# A nanobody on the helices and strand of a HIT family protein

The nanobody covers a mixed surface on its target, a HIT family protein from Betaproteobacteria. Near the start of the target chain, a short helix and a loop offer small and nonpolar side chains, leading into a charged strand. Alongside lies the C-terminal helix, which carries both acidic and basic residues.

Target sequence: MNATLRRFNHPAALVREFEHWVVLIRPVQPTPLSCVIAARADVNSLGELEAAAGAQLPAEIAGFEAAVRRVAPAVRFNYLALMMVDPNPHFHAIPRYAAALSLDGIECRDTDFPRPVDVLRGLEIDAATLDRWRALLADRWTR

Starting nanobody: DVQLVESGGGLVQPGGSLRLSCAASESIFRFNPMAWYRQGPGEQRELVAVISSRGDTYYADSVKGRFTISRDNAKNMVYLLMSNLRPEDTAVYYCNRNGRGPWGQGTQVTVSS

A model of the two together, with the target as the first chain:
């Protein structure tokens, strides 16, 4: 398990596990259901990934997007590979919302839409709510 | 299809040990992270430990160093070995797919002198 997975609370934050990647709920939620899609490999650049990891990514992204849309009305998705502090390959996978929404009784708004998202600014939700959102997303991930 | 059946709870003195077991069907167990949660009297459920399908573990700070989660994929079993038990560990303990329902009846652990 690489350091980036530990920083994103693997395995407690798990939404889904794959051969080369995991999906983890982000502790900071700039929009509802924001996750990271993080590589299992202990490498420090996207170019160091095995070809098989890259080949699996489109299907895993499609699964993420489908699962999110079963839960909330995301209209776009942003994927950011920043890797400035956490060097192992990962994408911040950020659903984008054109209108206000309610999730689990909590009113949310994507205040940056349609501008680039600030992944450091988060919704004010507690740990129990975040865990419920994680579990809800995990339950909606179908094959 | 499957149920998650927790067992192994009981009454134990402070400092004692218990081993909890959780049985699930292969279709639920395989390829899923598994977790133990607990709920004390008048408390909200809290996460105790998680184990990924590949055996990576997480522990809540309150139990780290005292509890060990493990899994036996051949038997579709998850275990929680609880050591050096304290009165605050008194709770109903639940096993599930890392917070995903349904929730079983759980197994009661009581730590009392």

Residues are numbered sequentially along each chain, without an antibody numbering scheme. Every structure here, and every gain, loss or lack of effect, is a computed estimate rather than a measurement. Each mutant alters the nanobody and is compared with the reference, the best design so far.

## Contacts of the three CDRs

In CDR2, Ser53 hydrogen-bonds to target Glu17, and Asp56 rests against target Met1 and His10. What follows from S53N with D56H?

The pair is predicted to be deleterious. His56 keeps the same neighbours, but Asn53 retains only the backbone hydrogen bond, and binder Arg100 loses its salt bridge to target Asp139. Either lost interaction could contribute.

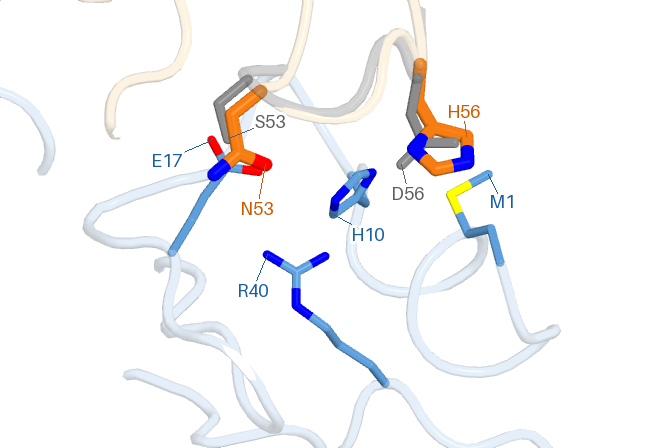
S53N and D56H near target Met1, His10, Glu17 and Arg40, with old side chains gray, new ones orange and target residues blue. The close-ups each come from a single predicted structure, whose polar contacts are dashed; the text follows the consensus of the predictions, so the two can differ.

Ser52 sits against target Pro11, while Arg100 in CDR3 lies along target Ala135 and Ala138 and pairs with Asp139. How does S52T with R100Y fare?

This mutant is predicted to be severely damaging, and no reliable binding pose emerges. Tyrosine cannot replace arginine's charge, which is a plausible cause.

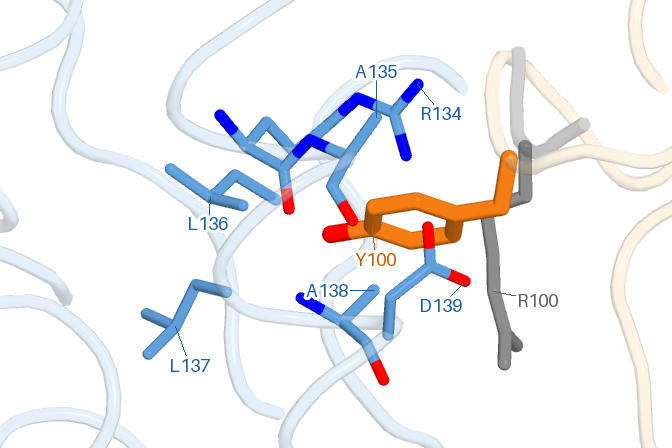
R100Y, overlaid on the earlier pose, beside target residues Arg134 to Asp139.

Phe31 in CDR1 only grazes target Glu17, as Gly99 does target Arg134 and Ala135. What do F31G and G99P do?

Together they are predicted to be neutral. Pro99 meets target Asp131, Arg132 and Ala135, but binder Arg100 loses packing, so gains and losses may cancel.

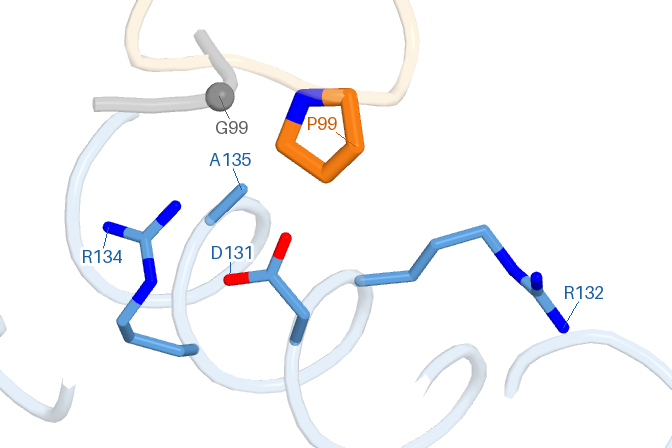
G99P beside target Asp131, Arg132, Arg134 and Ala135.

What if S53E replaces the serine bonded to target Glu17, and G99I enlarges the glycine near the target's C-terminal helix?

The effect is predicted to be strongly deleterious, leaving the pose uncertain. Glu53 would place one carboxylate against another, probably causing repulsion, though Ile99 may share the blame.

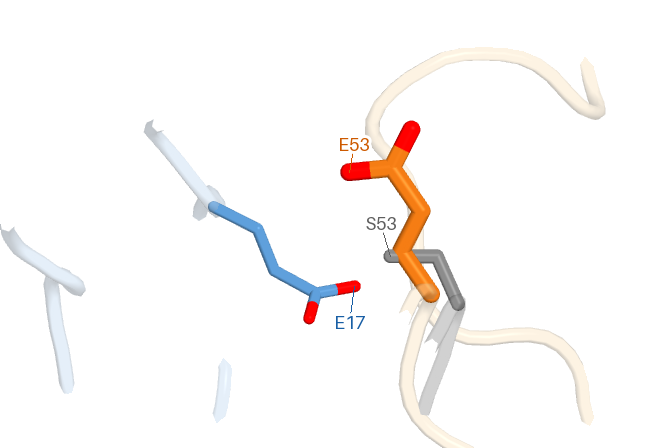
S53E next to target Glu17.

D56E lengthens the side chain on target Met1 and His10, and G99E adds an acid near target Ala135. What is the result?

The combination is predicted to be highly damaging. Glu56 no longer reaches Met1, and Glu99 lands near target Asp139, where like charges are likely to repel.

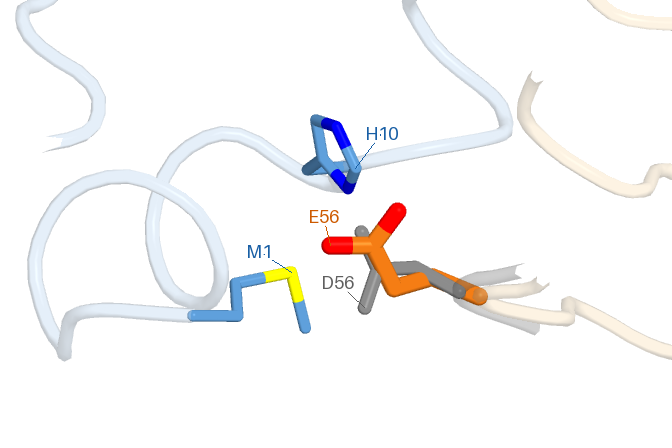
D56E with target Met1 and His10.

Phe31 and Asn32 each make only glancing contact with target Glu17. How do F31L and N32S compare with the reference?

They are predicted to be tolerated, with little difference. Both new residues remain at the fringe of Glu17, so there is probably little to gain or lose.

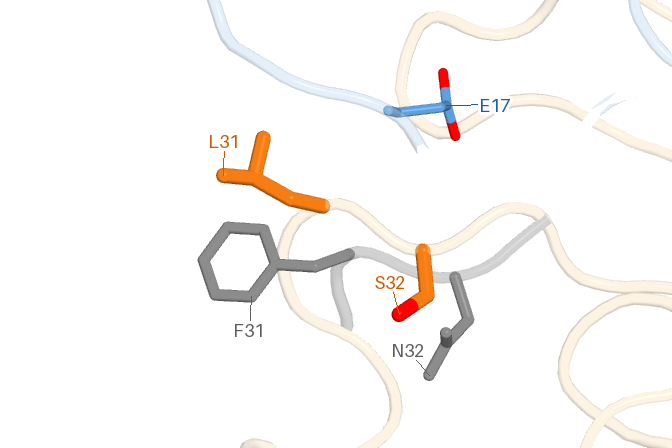
F31L and N32S near target Glu17.

## CDR2 and the target's N-terminal region

Ser52 touches target Pro11, and Arg54 hydrogen-bonds to the backbone of target Glu19 while lying against the like-charged Arg40. What comes of S52E with R54N?

The mutant is predicted to be severely deleterious and has no dependable pose. Glutamate may be too large and charged for the space by Pro11, and the shorter asparagine may miss Glu19.

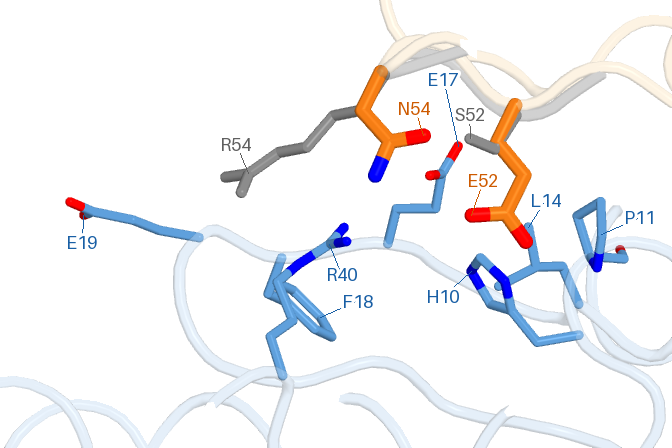
S52E and R54N, overlaid on the earlier pose, near target Pro11, Glu17, Glu19 and Arg40.

Val50 and Tyr58 both cover target Pro11 and Ala12. What happens with V50A and Y58M?

These changes are predicted to be damaging. Ala50 still touches both residues, while Met58 contacts target Asn9 and Ala12 and leaves Pro11. Aromatic rings stack well on proline, so thinner nonpolar cover is a reasonable explanation.

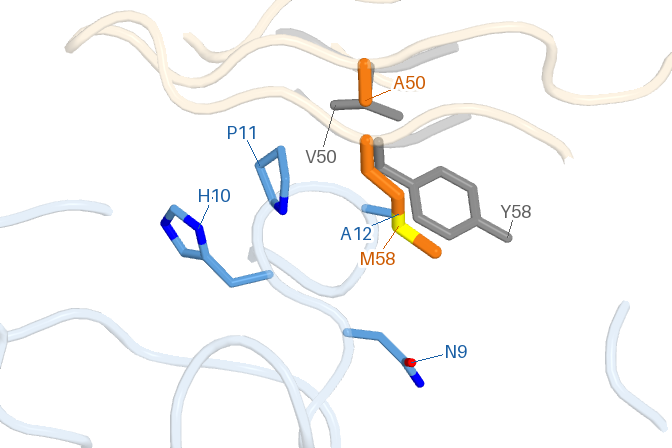
V50A and Y58M around target Asn9, His10, Pro11 and Ala12.

## CDR3 at the helix, CDR2 at the strand

Phe31 skims target Glu17, and Gly101 has no consistent partner on the target. What is the effect of F31H with G101R?

The pair is predicted to be beneficial and becomes the reference. Arg101 forms a salt bridge with target Asp139, despite the nearby target Arg140, whereas His31 stays peripheral. The new charge pair is the likelier source of the gain.

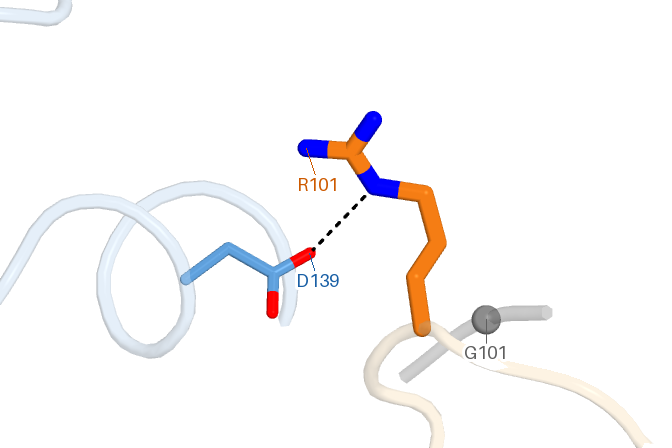
G101R beside target Asp139.

Ser53 bonds to target Glu17, and Arg101 now pairs with target Asp139. How does S53A with R101I turn out?

It is predicted to be strongly damaging. Ala53 keeps only the backbone hydrogen bond, and Ile101 hardly reaches Asp139. Removing polar partners from two target acids at once probably explains the drop.

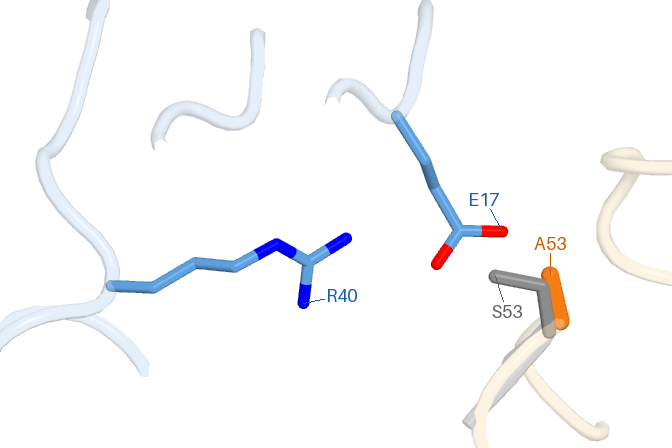
S53A near target Glu17 and Arg40.

What about S53E and R101Y, at the same two partners of target Glu17 and Asp139?

A large deleterious effect is predicted. Each new side chain merely brushes its acid, and binder Arg100 loses a hydrogen bond to the backbone of target Ala138. Neither replacement appears to suit a negatively charged neighbour.

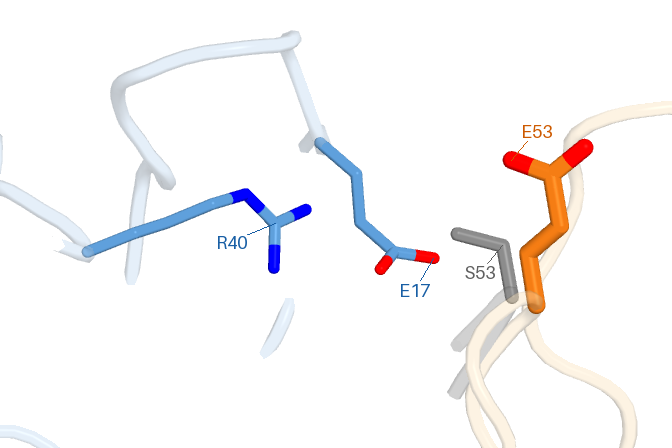
S53E near target Glu17 and Arg40.

Ser53 holds target Glu17, and Asn98 makes a backbone hydrogen bond with target Arg134. What do S53T and N98S bring?

They are predicted to be neutral, so the reference stays. Thr53 preserves both bonds to Glu17, presumably because it also has a hydroxyl, and Ser98 preserves the bond to Arg134.

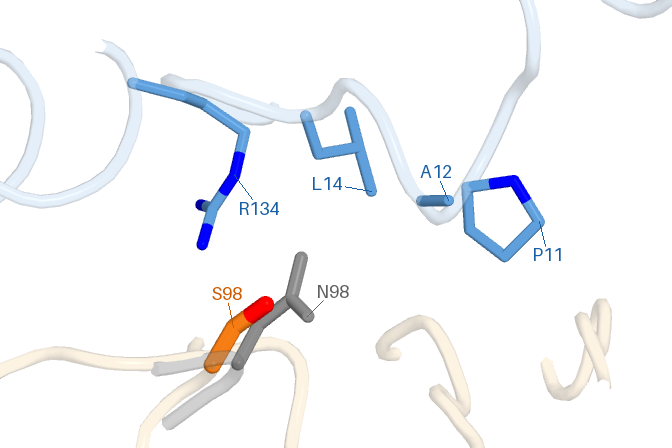
N98S among target Pro11, Ala12, Leu14 and Arg134.

Asp56 lies on target Met1 and His10, and Arg101 is paired with target Asp139. Where do D56L and R101Q lead?

This mutant is predicted to be very damaging. Leu56 trades His10 for target Pro11. Gln101 still touches Asp139 and makes a backbone hydrogen bond, but neither it nor binder Arg100 forms a salt bridge there. That suggests contact alone cannot replace charge.

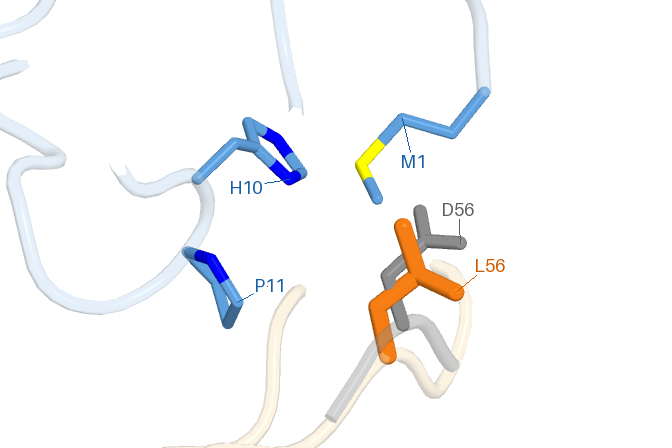
D56L with target Met1, His10 and Pro11.

Arg54 bonds to the backbone of target Glu19 beside target Arg40, and Asn98 bonds to target Arg134. How do R54W and N98Y fare?

They are predicted to be advantageous, and both are carried forward. Trp54 lies against target Glu17, Val22 and Arg40, removing a like-charge pairing. Tyr98 keeps the Arg134 bond, hydrogen-bonds to the backbone of target Ala12, and packs against Ala12, Leu14 and Arg134. The added packing may outweigh the salt bridge that binder Arg100 loses.

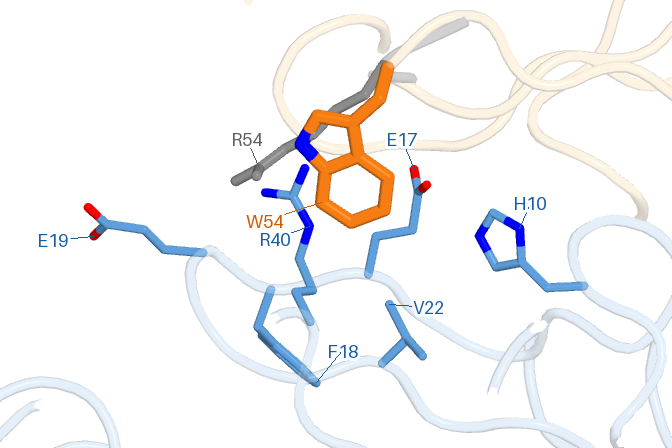
R54W near target Glu17, Glu19, Val22 and Arg40.

In this reference, Ser52 only skirts target Pro11 and its neighbours, while Trp54 covers target Glu17, Val22 and Arg40. What follows from S52T with W54R?

The pair is predicted to be tolerated, without a gain, so Trp54 remains. Thr52 touches Pro11, and Arg54 recovers its former contacts. Unless the two changes offset each other, this points to Tyr98 as the main source of the preceding gain, and to R100Y as the trouble in the earlier S52T mutant.

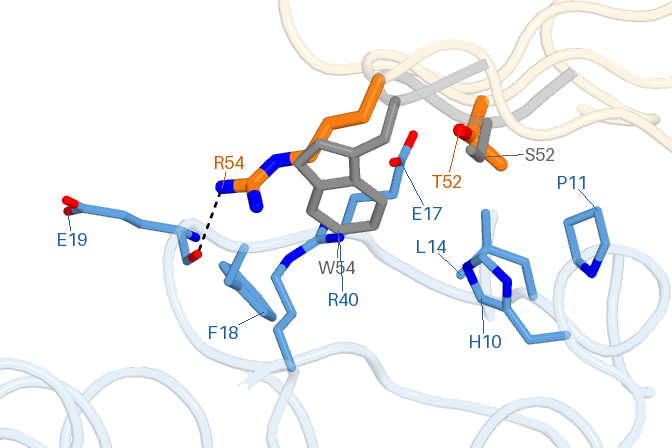
S52T and W54R near target Pro11, Glu17, Glu19 and Arg40.

## CDR1 and the neighbouring loops

Pro33 rests on target Leu14 and Glu17, and Thr57 just brushes target Pro11. What do P33L and T57I do?

They are predicted to be severely deleterious, with no trustworthy pose. Leucine may crowd this spot or alter the shape of CDR1, although an effect of Ile57 cannot be excluded.

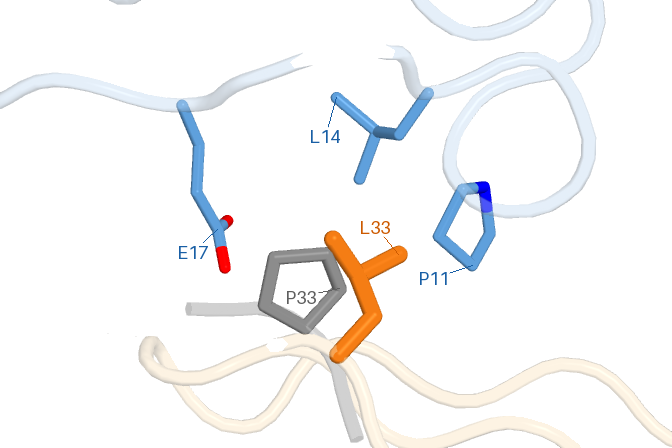
P33L beside target Pro11, Leu14 and Glu17.

Gly99 grazes target Ala135. Arg100, close to target Arg16, packs against Ala138 and Asp139 and hydrogen-bonds to the backbones of Ala138 and Trp141. What is the outcome of G99D with R100F?

Heavy damage is predicted. Asp99 reaches Ala138, but Phe100 makes no lasting contact, and binder Arg101 loses its backbone bond to Asp139. A phenyl ring cannot donate arginine's hydrogen bonds, and the added acid may also be unwelcome near Asp139.

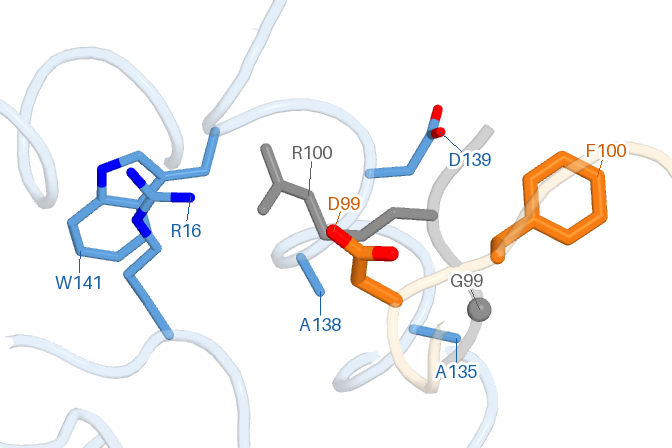
G99D and R100F near target Arg16, Ala135, Ala138, Asp139 and Trp141.

His31 and Asn32 both sit at the margin of target Glu17. How does H31F with N32A compare?

The mutant is predicted to be beneficial and becomes the reference. Phe31 now packs against target Glu17, Phe18 and Glu19, while Ala32 stays marginal and binder Trp54 loses contact with Glu17 and Val22. Since Phe31 only grazed the target in the starting design, the smaller neighbour or the intervening changes may let it settle.

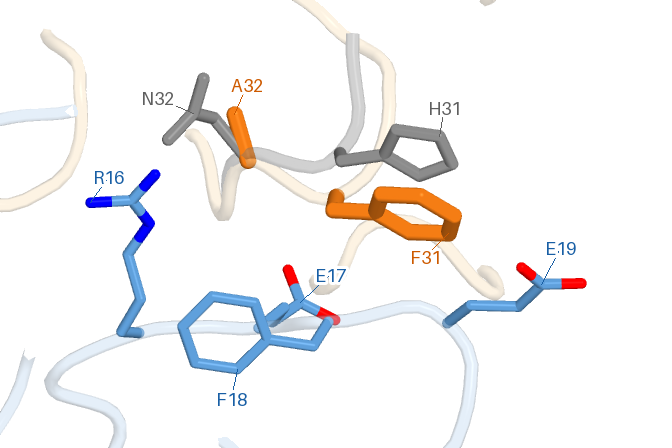
H31F and N32A beside target Arg16, Glu17, Phe18 and Glu19.

## What this surface asks of a binder

The best design overall carries N32A, R54W, N98Y and G101R, with Phe31 restored. It is predicted to be far better than the starting nanobody, and its interface is modelled with confidence.

Final sequence: DVQLVESGGGLVQPGGSLRLSCAASESIFRFAPMAWYRQGPGEQRELVAVISSWGDTYYADSVKGRFTISRDNAKNMVYLLMSNLRPEDTAVYYCNRYGRRPWGQGTQVTVSS

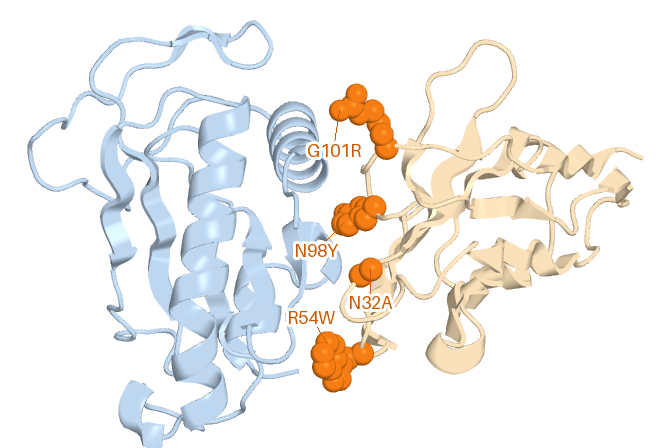
The whole final complex, with the target pale blue, the binder pale orange and side chains that differ from the start as orange spheres.

Because changes came in pairs, preferences at single positions are inferences. At the target's C-terminal helix, the predictions favor arginines at binder positions 100 and 101, the first bonding to the backbone of Ala138 and the second pairing with Asp139. They also favor tyrosine at 98, spanning target Ala12, Leu14 and Arg134.

On the strand, they favor a small hydroxyl side chain, serine or threonine, at binder position 53 to hold target Glu17. Phe31 fits along target Glu17 to Glu19 when accompanied by Ala32, and position 54 accepts tryptophan or arginine. Around the short N-terminal helix, they favor keeping binder Pro33, Val50, Asp56 and Tyr58, with a small residue at 52.

The predictions argue against acids at binder positions 52, 53 and 99, uncharged replacements for either Arg100 or Arg101, and thinner cover over target Pro11 and Ala12.